# Recognizing a charged surface on a DsbD N-terminal domain-containing protein

A protein surface that mixes acids, bases and exposed rings poses an awkward problem for a binder. Charged groups give up water at a cost, and a side chain that complements one of them may repel its neighbor. The site considered here, on a bacterial thiol:disulfide interchange protein DsbD N-terminal domain-containing protein, has arginines and carboxylates side by side on its strands, next to loops bearing tryptophan, leucine and histidine.

Target sequence: MRMKLYLISLLLIVIPLMESHAGEADVVAVKVVAQQEDTYRFDVTVSHQDEGWKHYADKWDIVGPDGTVFGTRTLLHPHVDEQPFERSLSGVKIPKDIQQITVRAHDLVHQYGGKVMVVTLP

The binder is a 75-residue minibinder that meets this surface with two helices.

Starting sequence: SPALIAALEKQDNKLSARMRREERARYQAEAARINADGGLSETERAARLRRAHEKKERAEDVIDIYELGRHEARQ

Co-folded model of the target and the binder:
Amino acid sequence: MRMKLYLISLLLIVIPLMESHAGEADVVAVKVVAQQEDTYRFDVTVSHQDEGWKHYADKWDIVGPDGTVFGTRTLLHPHVDEQPFERSLSGVKIPKDIQQITVRAHDLVHQYGGKVMVVTLP
Amino acid sequence: SPALIAALEKQDNKLSARMRREERARYQAEAARINADGGLSETERAARLRRAHEKKERAEDVIDIYELGRHEARQ
Repeated sequence: MRMKLYLISLLLIVIPLMESHAGEADVVAVKVVAQQEDTYRFDVTVSHQDEGWKHYADKWDIVGPDGTVFGTRTLLHPHVDEQPFERSLSGVKIPKDIQQITVRAHDLVHQYGGKVMVVTLP
Repeated sequence: SPALIAALEKQDNKLSARMRREERARYQAEAARINADGGLSETERAARLRRAHEKKERAEDVIDIYELGRHEARQ
């Protein structure tokens, strides 16, 4: 009798751990399209458990190796039931000597704490 | 009231989400037609896909701006 209750208690401990993914805005896909004169369009897909106007993914950045921000896409409102979602930024000028950039997403609570993607420019 | 405002914001997000899904569906259908067109050169195909993507982006931007405007009007 007591050993069976012990096993049930162990299973309940596992369930809360499976809900720990909320909070950070993750970059889950990036597509880069070359435009003219060292400019690019970035199509960026973000995943975040948006909760409403107090907690949502509100921007993503294109960042060079030295931390220079080459572009920021503002995300104007919550996407509560539309995850993951894609937005684009066109005309991003990046110097010819930069070969890699990092895309990072930001949310109102955890800031830049989520997954990033490193992308090689075409 | 706070409860009324929360209900209106949920309704706005749901309506805007449906409108954005419709715009994405229109884009996906157009992209499929462009990709299935065996008469296009690679340059023509790329240009048409780019225009279709830009049209979708503009439509989503409009929906996003109206949703923000409705939220701001309630503050």

All structures and binding outcomes described here are computer predictions, not measurements. Each design makes an edit to the current lead, the best binder up to that point, and is compared with it.

## Around target Leu76, His77 and Arg87

The binder edit Ile65→Leu is judged equivalent to the starting design in predicted binding. On helix 2, isoleucine only grazes target Leu76, whereas leucine rests against it. The closer nonpolar contact brings no evident benefit, and the starting design remains the current lead.

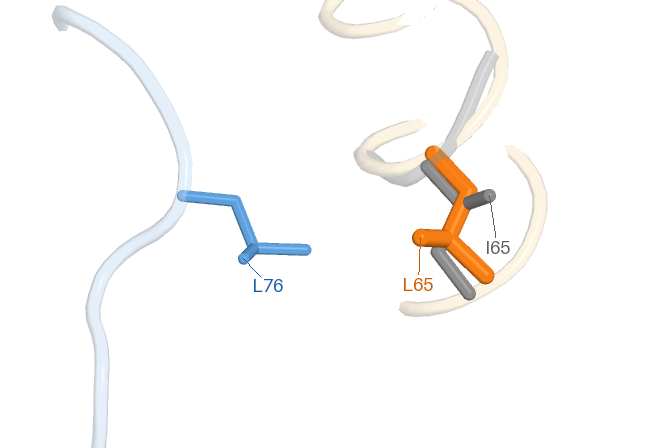
Ile65→Leu beside target Leu76, with the old side chain in gray, the new one in orange and the target in blue. The close-ups each come from a single predicted structure, whose polar contacts are dashed; the text goes by what most predictions agree on, which may be fewer bonds.

The Glu60→Lys design seemingly has far lower predicted affinity than the current lead. The helix 2 glutamate forms a salt bridge with target Arg87. Lysine finds a hydrogen bond to the backbone of target Glu86, but lays a positive charge against that arginine, and binder Asn13 loses its hydrogen bonds to the backbone of target Pro78 and Val80. Turning attraction into repulsion is the likely cause, and Glu60 stays.

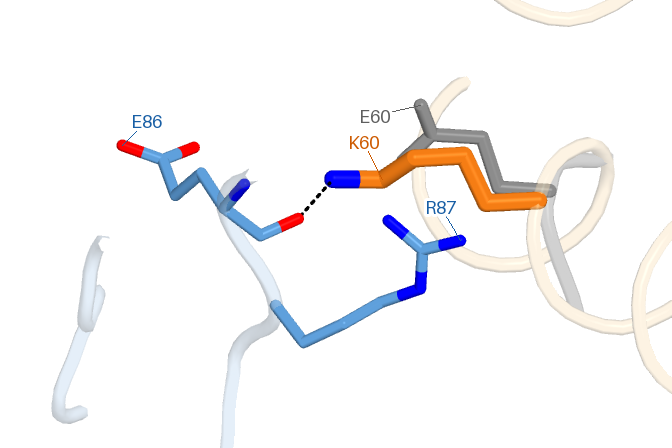
Glu60→Lys with target Glu86 and Arg87.

The Arg20→Lys design is predicted to associate more readily than the current lead. From helix 1, either side chain hydrogen-bonds to target His77, pairs with target Glu82 and lies near the like charge of target Arg87. Lysine also settles against Glu82, while binder Ala17 loses touch with it. The smaller cation may fit this mixed patch better, though such similar contacts leave the reason uncertain. Lys20 is carried forward.

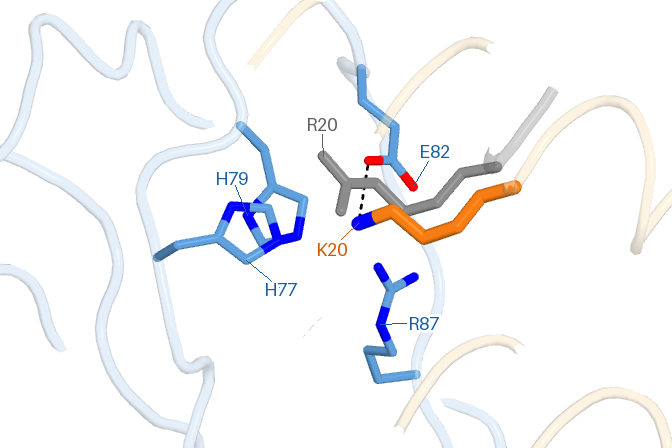
Arg20→Lys among target His77, His79, Glu82 and Arg87.

With Asp64→Gln in place, the binder is expected to bind far worse. The helix 2 aspartate lies against target Leu76 and His77, hydrogen-bonds to that histidine and forms a salt bridge with target Arg87. The glutamine design cannot be placed reliably on the target, so its contacts are unknown. A longer, neutral amide presumably cannot serve the histidine and arginine as the compact carboxylate does. Asp64 is retained.

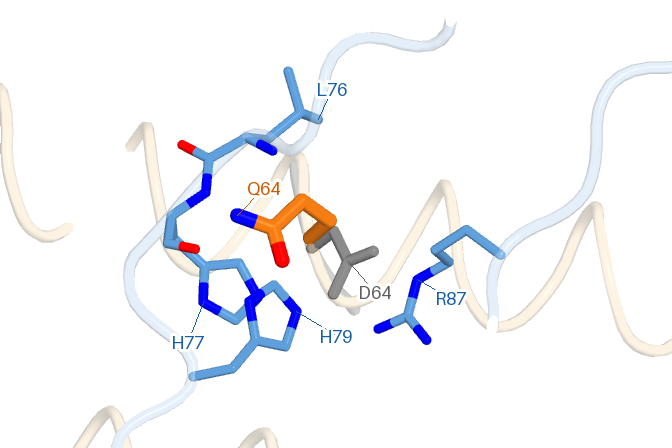
Asp64→Gln laid onto the earlier design's pose, with target Leu76, His77, His79 and Arg87.

## The strand surface at target Arg41

Relative to the current lead, Arg50→Glu seems to favor complex formation in the model. The helix 2 arginine has no lasting contact with the target. Glutamate hydrogen-bonds to target Gln35 and lies along target Arg41 in a salt bridge. The gain could come from these contacts or from removing a positive charge near Arg41, and this design alone cannot separate the two. Glu50 joins Lys20 in the current lead.

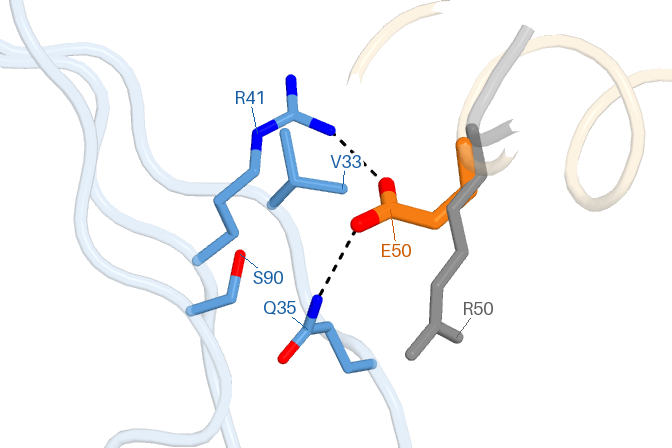
Arg50→Glu with target Val33, Gln35, Arg41 and Ser90.

Predicted binding is judged worse for His53→Arg, one helical turn along. The binder's histidine rests on target Arg41 and hydrogen-bonds to target Ser88. Arginine keeps the packing but gives up that bond and brings like charges together, which probably explains the decline. Binder Glu50 also loses its bond to target Gln35. The edit is set aside.

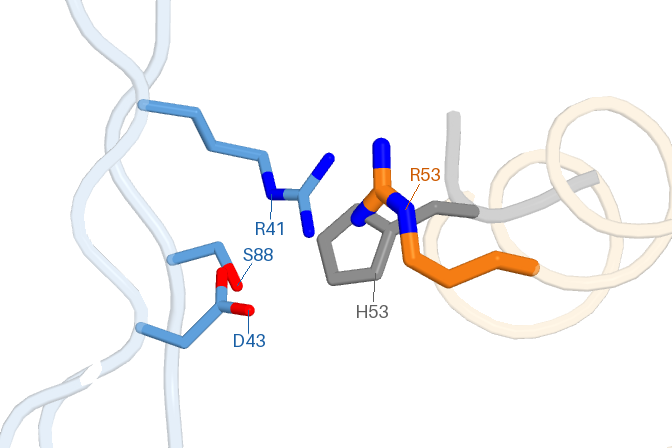
His53→Arg with target Arg41, Asp43 and Ser88.

## The loop at target Trp53

The computed affinity of the His71→Leu design appears far lower than that of the current lead. Near the end of helix 2, histidine both touches target Trp53 and hydrogen-bonds to it. Leucine preserves only the nonpolar contact. Helix 1 contacts shift too, with binder Lys20 losing its hydrogen bonds to target His77 and His79. Packing alone seems insufficient here, and His71 stays.

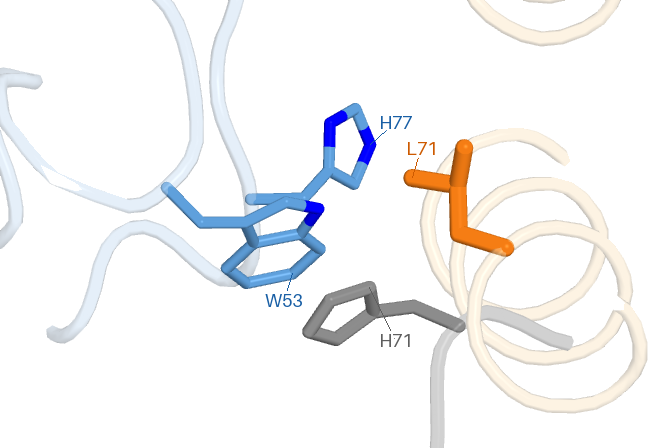
His71→Leu beside target Trp53 and His77.

The His71→Met design is modelled as associating far less readily than the current lead. Flexible methionine reaches both target Trp53 and His77, yet the hydrogen bond to Trp53 is again missing, and binder Lys20 loses the same bonds. Together, the two replacements suggest that histidine's polar ring supplies something a hydrophobic chain cannot. The current lead is unchanged.

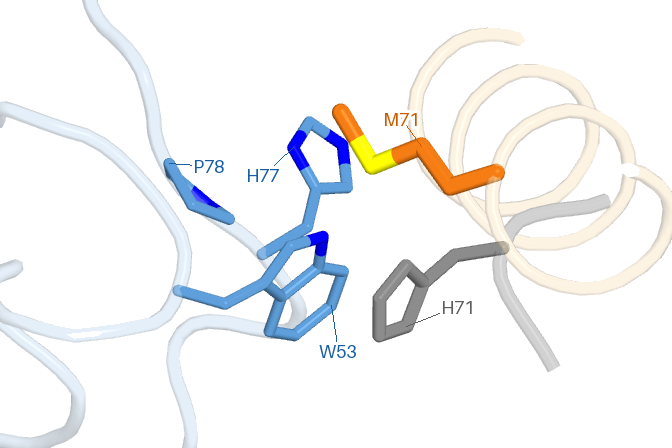
His71→Met with target Trp53, His77 and Pro78.

## The target's strand arginines and binder helix 1

With Asp61→Gln in place, the binder plausibly binds worse, according to the prediction. This helix 2 aspartate forms salt bridges with target Arg73 and Arg87, whereas glutamine merely brushes target Arg73 and Leu76. A neutral amide is probably a poor partner for these neighboring cations, and Asp61 is kept.

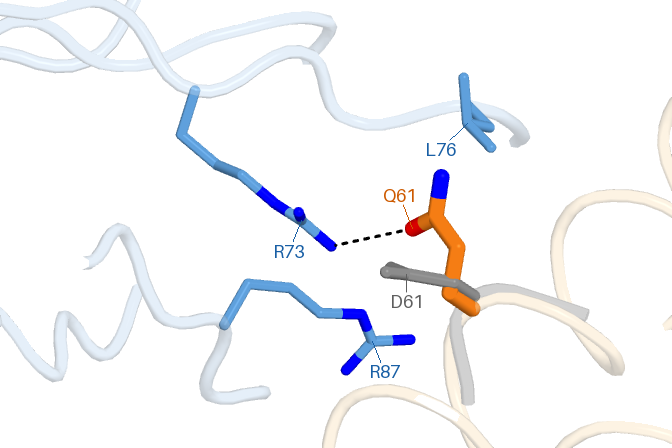
Asp61→Gln with target Arg73, Leu76 and Arg87.

Compared with the current lead, His53→Asn is predicted to disfavor complex formation strongly. Asparagine still contacts target Arg41 but lacks histidine's hydrogen bond to target Ser88, which gains a bond from binder Glu57 instead. No positive charge is added, so repulsion cannot be the whole story at this position. The ring's reach and shape may matter as well, and the histidine remains.

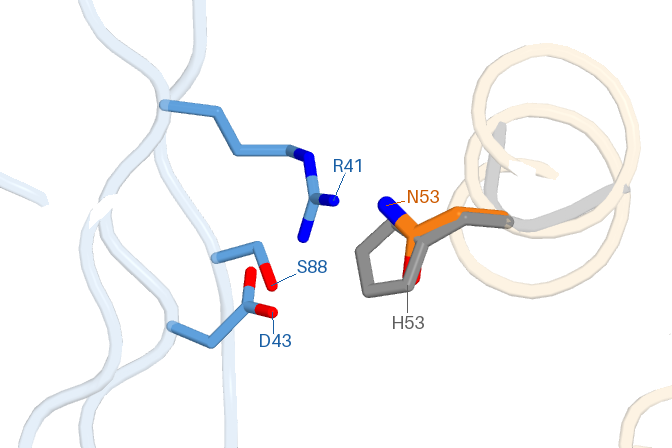
His53→Asn with target Arg41, Asp43 and Ser88, the old binder laid onto the new pose.

The Glu50→Ala design is judged about equal to the current lead in computed binding. Alanine gives up the hydrogen bond to target Gln35 and the salt bridge to target Arg41, making no steady contact of its own. Those interactions therefore seem to be worth little, and the earlier gain at this position more likely comes from removing arginine. The current lead keeps Glu50.

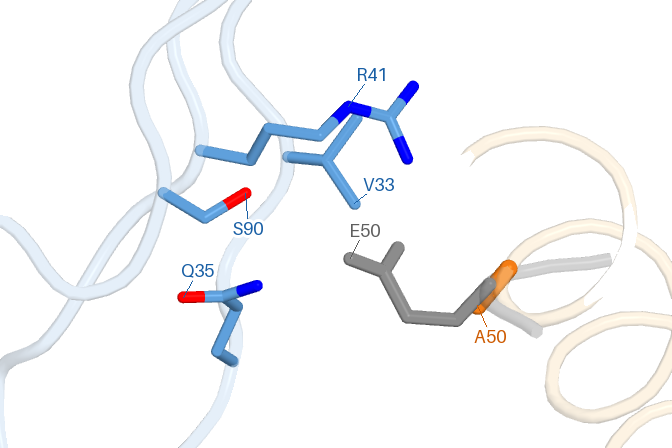
Glu50→Ala with target Val33, Gln35, Arg41 and Ser90.

Predicted affinity is seemingly about the same for Glu22→Gly. This helix 1 position makes no persistent contact with the target before or after the edit. Glycine often destabilizes helices, but no such cost shows in this comparison. The edit is not carried forward.

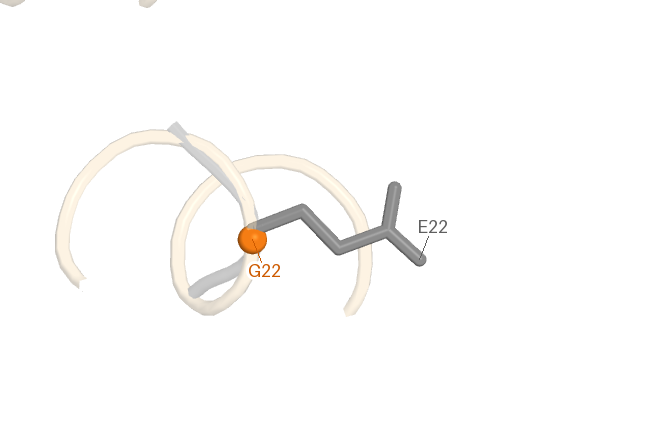
Glu22→Gly, with no target residue near enough to be drawn.

The His53→Glu design is expected to associate far less readily than the current lead. Glutamate forms a salt bridge with target Arg41, but it also approaches the like charge of target Asp43 and lacks histidine's bond to target Ser88. Binder Glu57 and Asp61 lose their salt bridges to target Arg87. Basic, neutral and acidic replacements all fall short here, suggesting that histidine's particular fit counts for more than charge. It stays in place.

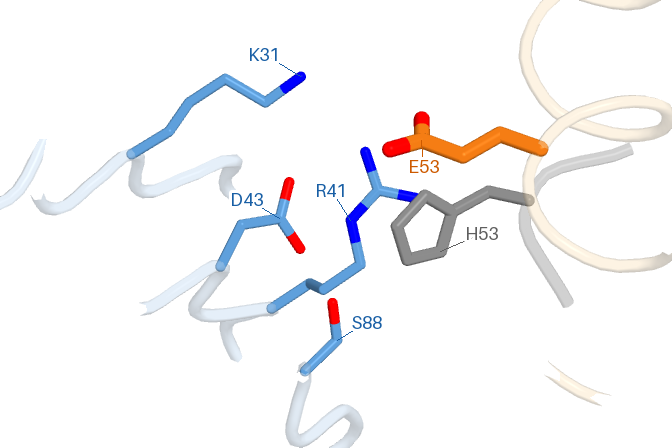
His53→Glu among target Lys31, Arg41, Asp43 and Ser88.

## Helix 2 along target Leu76 and His77

With Glu67→Phe in place, the binder plausibly binds better in the model. Glutamate touches target His77 and hydrogen-bonds to it, while phenylalanine keeps the contact without the bond. An aromatic face may suit the histidine ring, and it costs less to withdraw from water than a carboxylate. Changes elsewhere complicate that reading: binder Glu9 gains a hydrogen bond to target Trp53, and binder Asn13 loses its bonds to the backbone of target Pro78 and Val80. Phe67 enters the current lead.

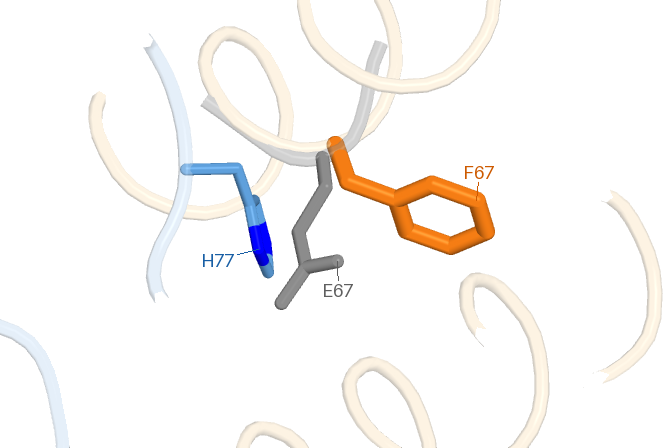
Glu67→Phe beside target His77, the old binder laid onto the new pose.

Relative to the current lead, Asp61→Tyr seems to disfavor modelled complex formation strongly. Tyrosine leans on target Leu76 but forfeits the salt bridges to target Arg73 and Arg87. Binder Glu57 also loses its links to Arg87 and to the backbone of target Ser88. As with glutamine, the missing charge is a likely cause, perhaps compounded here by bulk. Asp61 is retained.

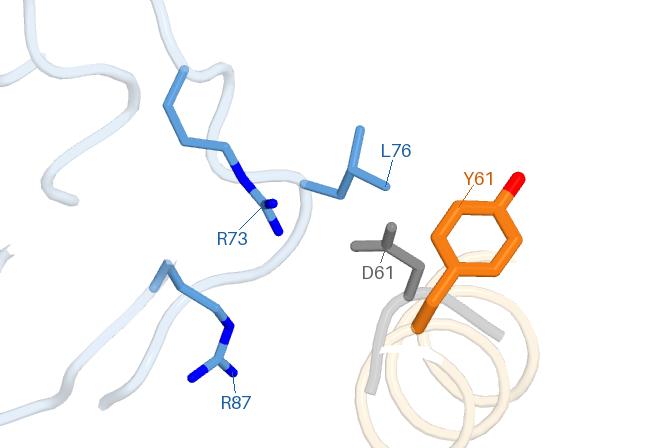
Asp61→Tyr with target Arg73, Leu76 and Arg87.

Predicted binding for Leu68→Tyr is judged equivalent to that of the current lead. Both side chains sit against target Trp53, and the tyrosine hydroxyl finds no partner on the target. Either an aliphatic or an aromatic surface appears to serve, and Leu68 stays.

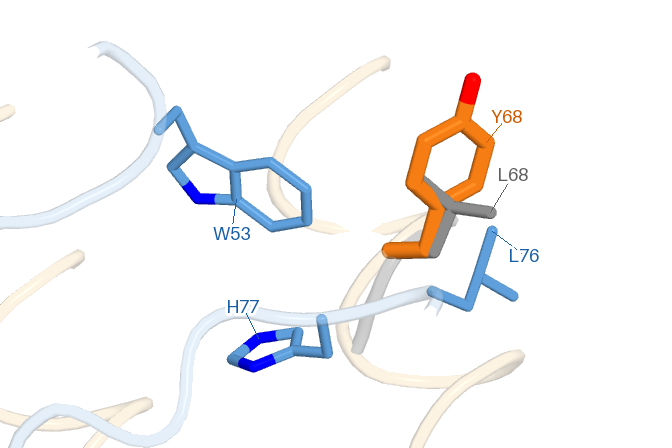
Leu68→Tyr with target Trp53, Leu76 and His77.

The Ile65→Ser design appears to match the current lead in computed affinity. Isoleucine now rests against target Leu76, which serine scarcely reaches. Taken with the earlier leucine edit, this suggests that the contact contributes little. Ile65 is kept.

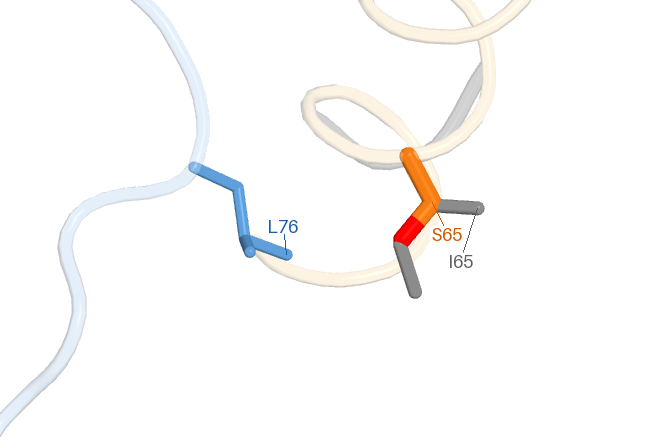
Ile65→Ser beside target Leu76.

## The interface as a whole

The best design overall carries Arg20→Lys + Arg50→Glu + Glu67→Phe. It is predicted to bind far better than the starting design, and its interface is modelled with confidence.

Final sequence: SPALIAALEKQDNKLSARMKREERARYQAEAARINADGGLSETERAARLERAHEKKERAEDVIDIYFLGRHEARQ

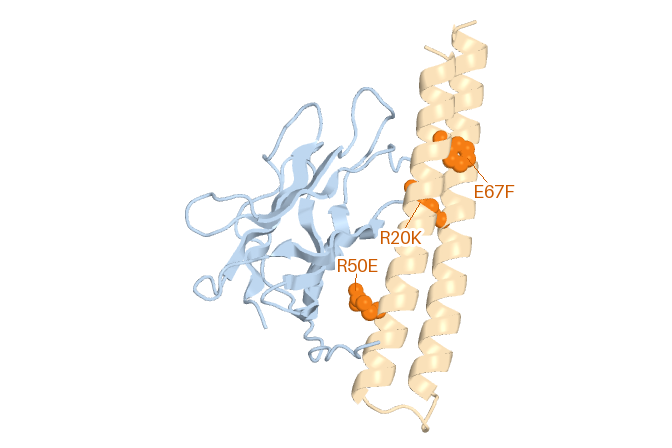
The final complex, with the target in pale blue, the binder in pale orange and the side chains that differ from the start as orange spheres.

The predictions favor an acidic stripe along binder helix 2, with Glu60, Asp61 and Asp64 facing target Arg87 and Asp61 also reaching target Arg73. Binder Glu57 joins this network, although no edit tests it. On either side of the stripe they favor histidine: binder His53 against target Arg41, and binder His71 hydrogen-bonded to target Trp53. They also prefer phenylalanine to glutamate at binder position 67, against target His77, and lysine to arginine at binder position 20, beside target Glu82.

Binder position 50 does about as well with alanine as with glutamate, and positions 22, 65 and 68 tolerate the edits tried. The predictions argue against neutralizing or reversing the stripe's charges, replacing either histidine, or placing arginine near target Arg41. On this surface, an added salt bridge or nonpolar contact is no assurance of better predicted binding, and each has to be weighed against what the old side chain supplies.